The starting design is an antibody Fv set against a largely helical, acidic face of a carrier domain-containing protein from an Anaerolineales bacterium. All structures and shifts in binding described here are computational predictions, unconfirmed by experiment. Residues are numbered sequentially along the target, heavy chain (HC) and light chain (LC), not by an antibody scheme.

Target: MSMQTVNMAQIQTTLLDVLSNLAPEKDLSLYESNTGIQEALDIDSFDYLNFLIELESLYGVAVPEADYDQLVTLDDVVDYLLDRL

Starting design: VH: QVQLVQSGAEVKKPGASVKVSCKASGYTFTEYDINWVRQAPGQGLEWIGWINAGSGSAKYNEKFKGRVTMTRDTSISTAYMELSRLRSDDTAVYYCATLLLGLSGVQYYWGQGTLVTVSS VL: DIQMTQSPSSLSASVGDRVTITCKASQNIGNALAWFQQKPGKAPKALIYSASKLQSGVPSRFSGSGSGTDFTLTISSLQPEDFATYYCQQLKSYPRTFGQGTKLEIK

HC Asp33 hydrogen-bonds to target Gln38 and Ser45, and HC Trp50 lies against the target loop from Asp42 to Asp44. LC Arg96 forms salt bridges with target Asp44 and Asp47, while CDR-H3 and LC Leu91 cover a hydrophobic patch around target Phe46 and Leu49.

The first step, HC N52L in CDR-H2, ranks better and becomes the working design. The asparagine only grazes target Gln38, Glu39 and Asp42, whereas leucine rests against Glu39 and Asp42, and HC Trp50 gains a hydrogen bond to target Asp44. Closer packing probably explains the result, despite the acidic surroundings.

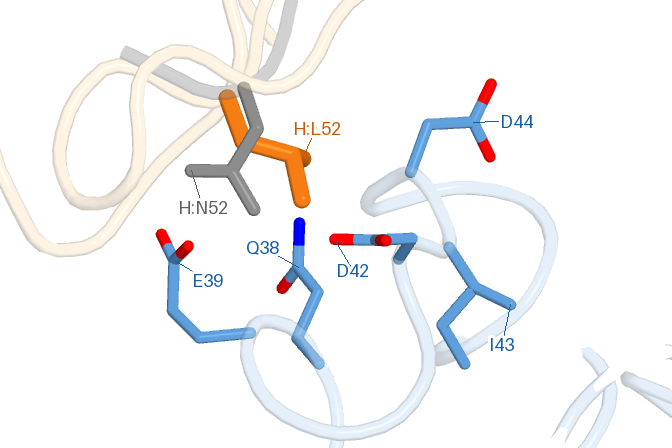
HC N52L beside target Gln38, Glu39, Asp42, Ile43 and Asp44, with the old side chain gray, the new one orange and the target blue. Dashes in these pictures mark polar contacts in a single prediction; the text follows the consensus of the predictions, so the two can differ.

LC L91Y, in CDR-L3, is a predicted gain and is carried forward. Tyrosine keeps leucine's contact with target Phe46 and its backbone hydrogen bond to Asn50, and also packs against Asn50, suggesting that the ring fills the space more fully. Elsewhere, LC Lys53 gains a salt bridge to target Glu56.

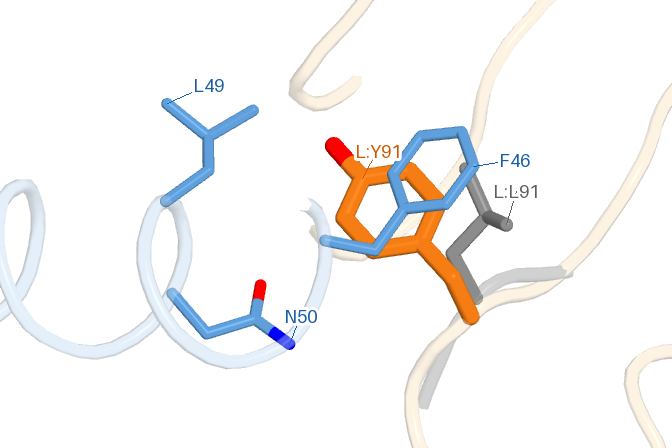
LC L91Y with target Phe46, Leu49 and Asn50.

HC Y108I, in CDR-H3, is predicted to be tolerated, and the working design stays unchanged. Both side chains lie against target Phe46, so a branched hydrophobe apparently substitutes for the ring, although the LC Lys53 salt bridge lapses.

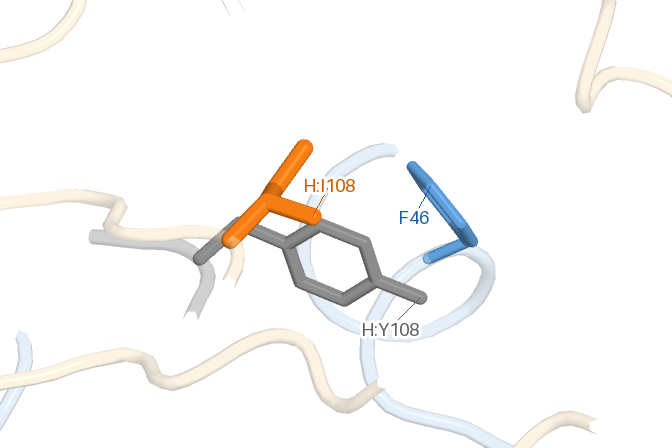
HC Y108I with target Phe46.

Together, HC L52G, HC L103S and LC Y94M rank worse. Glycine gives up the packing on target Asp42, and methionine cannot reproduce tyrosine's hydrogen bond to target Asp47. HC position 103 remains peripheral, so the other two changes are the likelier causes.

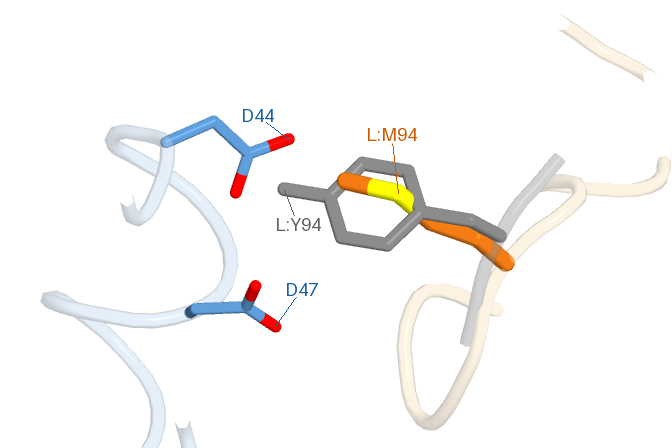
LC Y94M with target Asp44 and Asp47.

HC S55A, in CDR-H2, ranks about level and is not kept. The serine only brushes target Glu39 at this stage, so removing its hydroxyl presumably costs little.

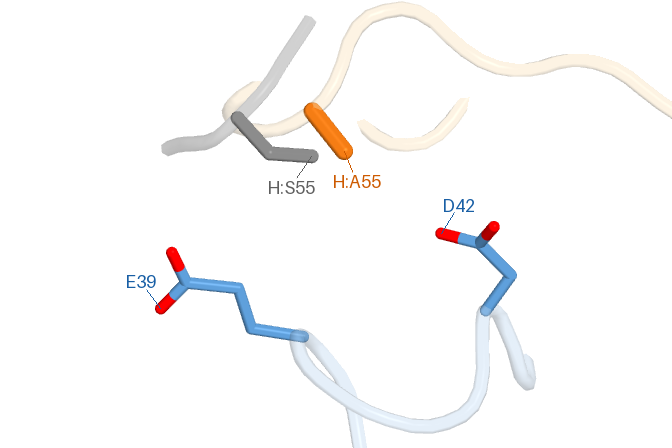
HC S55A with target Glu39 and Asp42.

At the tip of CDR-H3, HC L103N is neutral in silico and is set aside. A glancing contact with target Asp69 gives way to packing on Ala66, at an edge that seems not to need a hydrophobe.

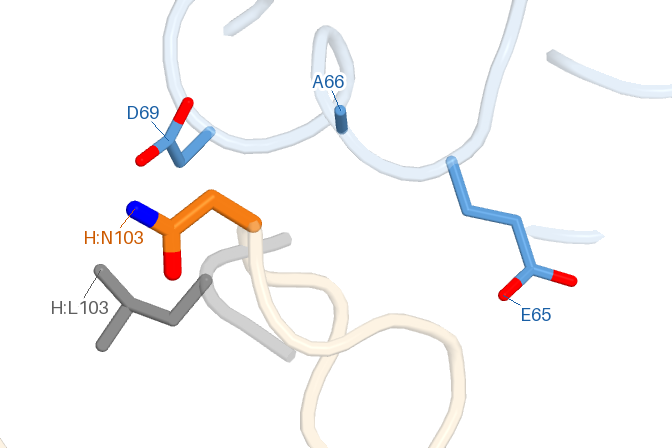
HC L103N with target Glu65, Ala66 and Asp69.

LC R96G, in CDR-L3, is predicted to be severely damaging. The salt bridges to target Asp44 and Asp47 vanish, and LC Tyr91 loses its backbone hydrogen bond to target Asn50. This single change suggests that the arginine anchors the acidic cluster, though glycine may also loosen the loop.

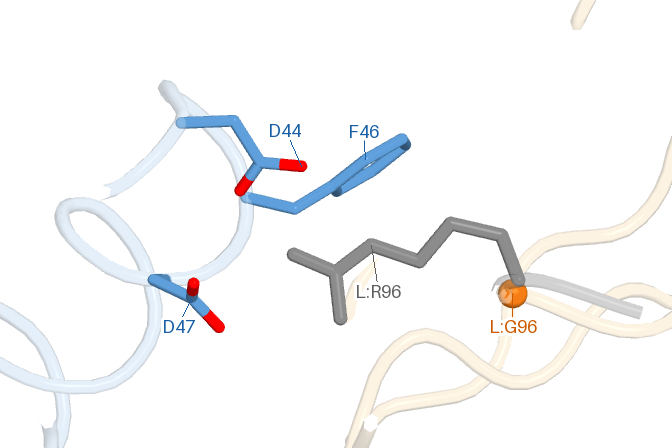
LC R96G with target Asp44, Phe46 and Asp47.

The combination of HC N35K, HC L103S and LC G30D outperforms the working design in silico and replaces it. In CDR-H1, Asn35 hardly reaches target Asp44, but the longer, positive lysine forms a salt bridge with it, hydrogen-bonds to Ser45 and lies against Phe46. HC Ser103 stays marginal, and LC position 30 makes no lasting contact before or after. The lysine is the most plausible contributor, but it is not tested alone.

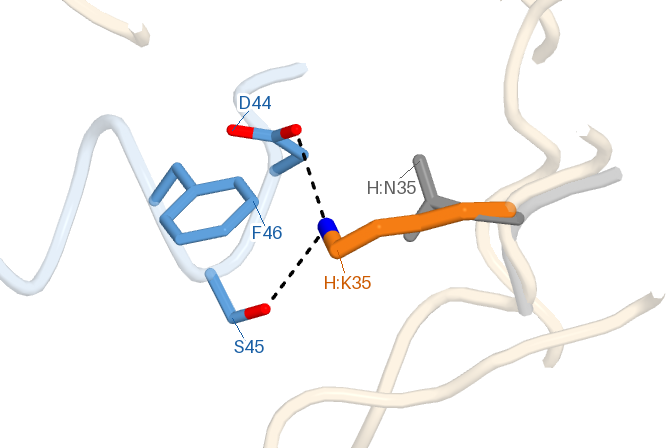
HC N35K with target Asp44, Ser45 and Phe46.

With HC S55E, LC S50F and LC K53L, the design is less likely to bind, by the model. HC Ser55 now hydrogen-bonds to target Glu39, and glutamate trades that bonding for a negative charge near Glu39 and Asp42. In CDR-L2, phenylalanine adds packing on target Leu49 and Ile53, while leucine drops lysine's faint contact with Ile53. Repulsion may outweigh the added packing.

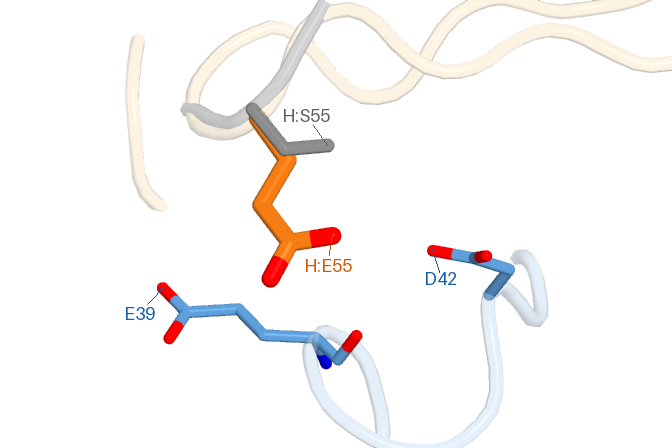
HC S55E with target Glu39 and Asp42.

HC D33Y, in CDR-H1, brings a large predicted loss. Although the aspartate sits near the like charge of target Asp44, it hydrogen-bonds to the side chain and backbone of Ser45. Tyrosine bonds instead to the backbone of target Ile43 and Asp44, and HC Lys35 loses its salt bridge and its Phe46 contact. The bulky ring appears to disrupt a closely fitted polar network.

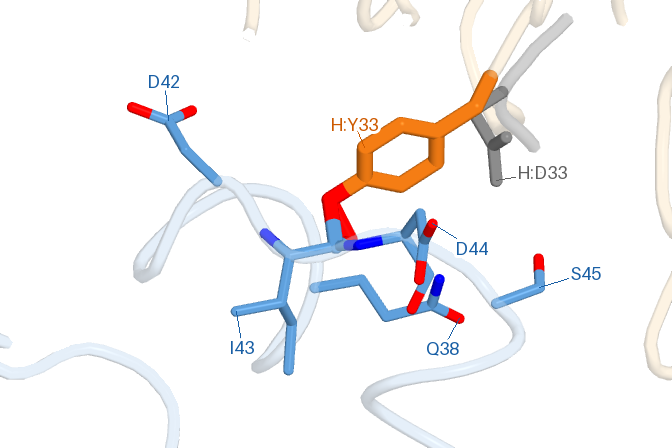
HC D33Y with target Gln38, Asp42, Ile43, Asp44 and Ser45.

HC S55H leaves the ranking essentially unchanged and is not adopted. Histidine packs on target Glu39 and hydrogen-bonds to Asp42, perhaps compensating for serine's lost bonding to Glu39.

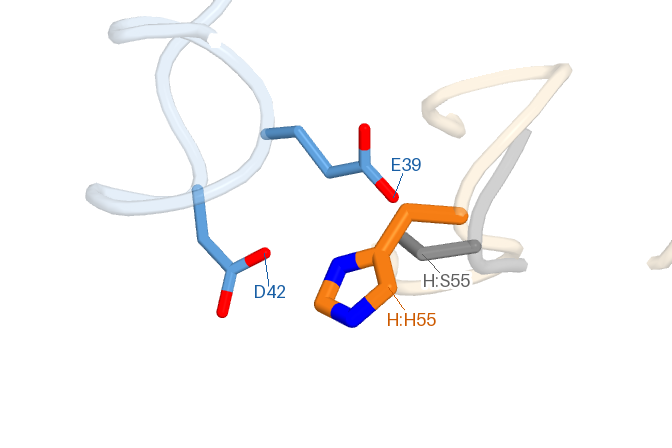
HC S55H with target Glu39 and Asp42.

HC D33T, HC G105N and LC Q89D together rank far worse. Threonine retains the bond to the backbone of target Ser45 but not to its side chain, and the HC Lys35 salt bridge again disappears. HC position 105 stays at the fringe of target Glu65, and LC position 89 loses a slight contact with Phe46. The cause is not isolated, but the aspartate at HC position 33 may help to position the lysine.

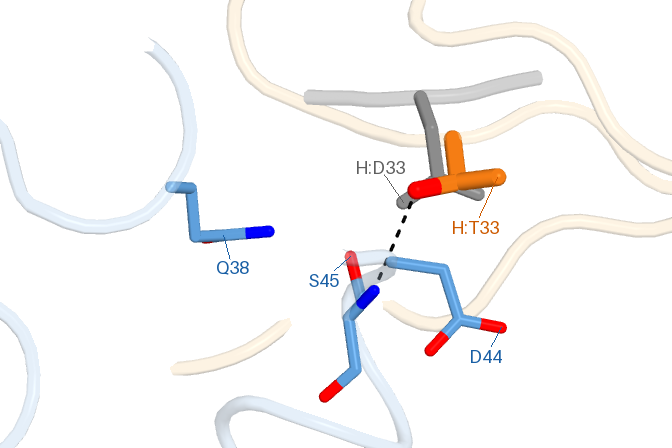
HC D33T with target Gln38, Asp44 and Ser45.

A design carrying HC L101V, HC V106F and LC Y94F underperforms badly in silico. In CDR-H3, the shorter Val101 keeps target Tyr68 and meets Asp69, but leaves Ser45, Tyr48 and Leu49. Phe106 reaches target Leu52 while giving up the backbone hydrogen bond to Glu65, and LC Phe94 lacks the hydroxyl that bonded to target Asp47. The HC Lys35 salt bridge also breaks, so the damage may be shared.

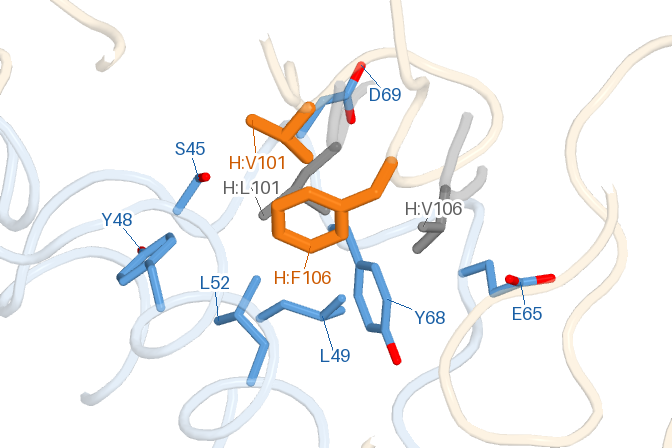
HC V106F and L101V with target Ser45, Tyr48, Leu49, Leu52, Glu65, Tyr68 and Asp69.

HC S103R makes no appreciable predicted difference, and serine stays. Arginine lies against target Asp69 without forming a salt bridge, so nearness to an acid seems insufficient to reward a positive charge.

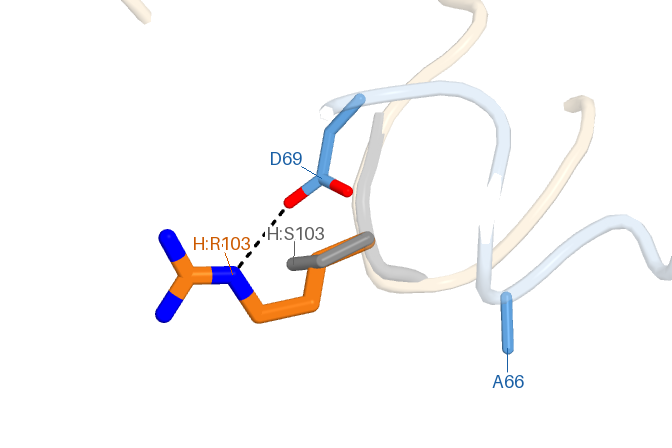
HC S103R with target Ala66 and Asp69.

Combining HC S55N, HC L99P and LC S50A is predicted to be damaging. Asparagine makes the same contacts with target Glu39 and Asp42 as the tolerated histidine, and LC position 50 remains marginal. Proline in CDR-H3 is the likeliest cause, since it lacks an amide hydrogen and loses leucine's backbone bond to target Ser45 and its packing on Phe46.

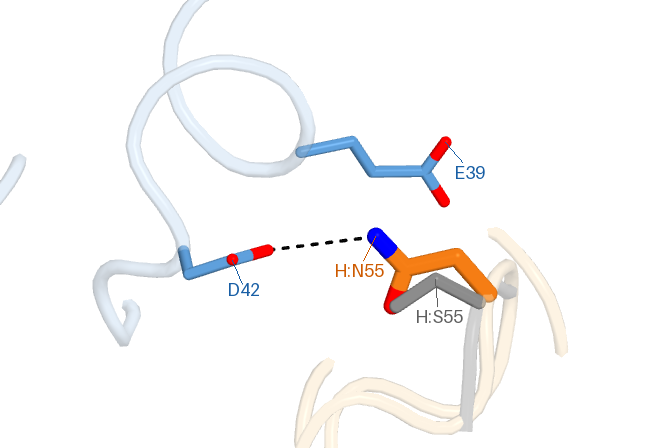
HC S55N with target Glu39 and Asp42.

HC L101V, V106N and Y108L jointly rank worse. Val101 and Asn106 keep only target Tyr68, both leaving Leu49, and the backbone bond to Glu65 is lost. Leu108 scarcely meets target Phe46. Thinner hydrophobic coverage probably outweighs a new hydrogen bond from HC Ser103 to target Asp69.

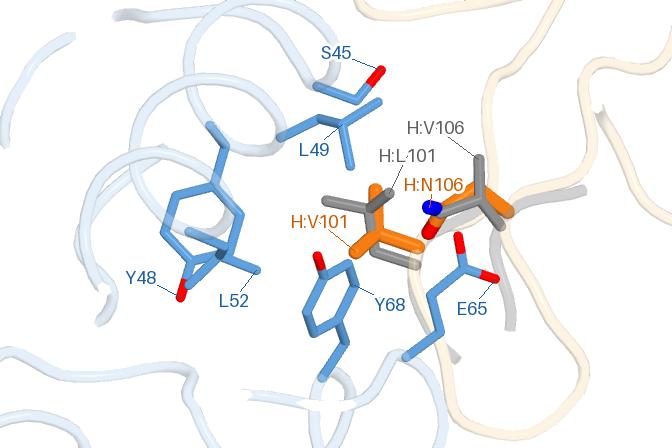
HC L101V and V106N with target Ser45, Tyr48, Leu49, Leu52, Glu65 and Tyr68.

The best design overall carries HC N35K, N52L and L103S with LC G30D and L91Y. It ranks far better than the start, and its interface is predicted with confidence.

Final design: VH: QVQLVQSGAEVKKPGASVKVSCKASGYTFTEYDIKWVRQAPGQGLEWIGWILAGSGSAKYNEKFKGRVTMTRDTSISTAYMELSRLRSDDTAVYYCATLLLGSSGVQYYWGQGTLVTVSS VL: DIQMTQSPSSLSASVGDRVTITCKASQNIDNALAWFQQKPGKAPKALIYSASKLQSGVPSRFSGSGSGTDFTLTISSLQPEDFATYYCQQYKSYPRTFGQGTKLEIK

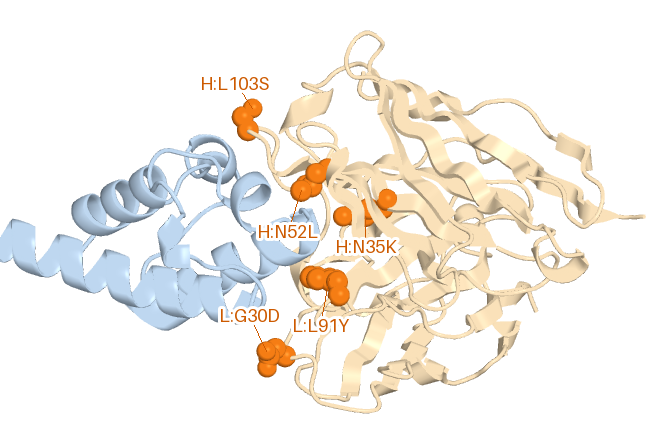
The final complex, with the target pale blue, the binder pale orange and side chains that differ from the start as orange spheres.

Against this target, the predictions favor positive side chains that reach directly into the Asp44 and Asp47 cluster, as LC Arg96 and probably HC Lys35 do. They also favor the accompanying hydrogen bonds, from HC Asp33 to target Ser45 and, less certainly, from LC Tyr94 to target Asp47. The target patch of Phe46, Tyr48, Leu49 and Tyr68 appears to suit well-fitted hydrophobic and aromatic residues: HC Leu99, Leu101 and Val106, tyrosine or isoleucine at HC position 108, and LC Tyr91. Leucine at HC position 52 is favored beside target Asp42, while HC position 103 is permissive and HC position 55 accepts several uncharged residues. The clearest changes to avoid are removing LC Arg96 and placing a bulky ring at HC position 33. Combined changes also argue against an acid facing target Glu39 and Asp42, proline at HC position 99, and shorter or more polar side chains over the hydrophobic patch.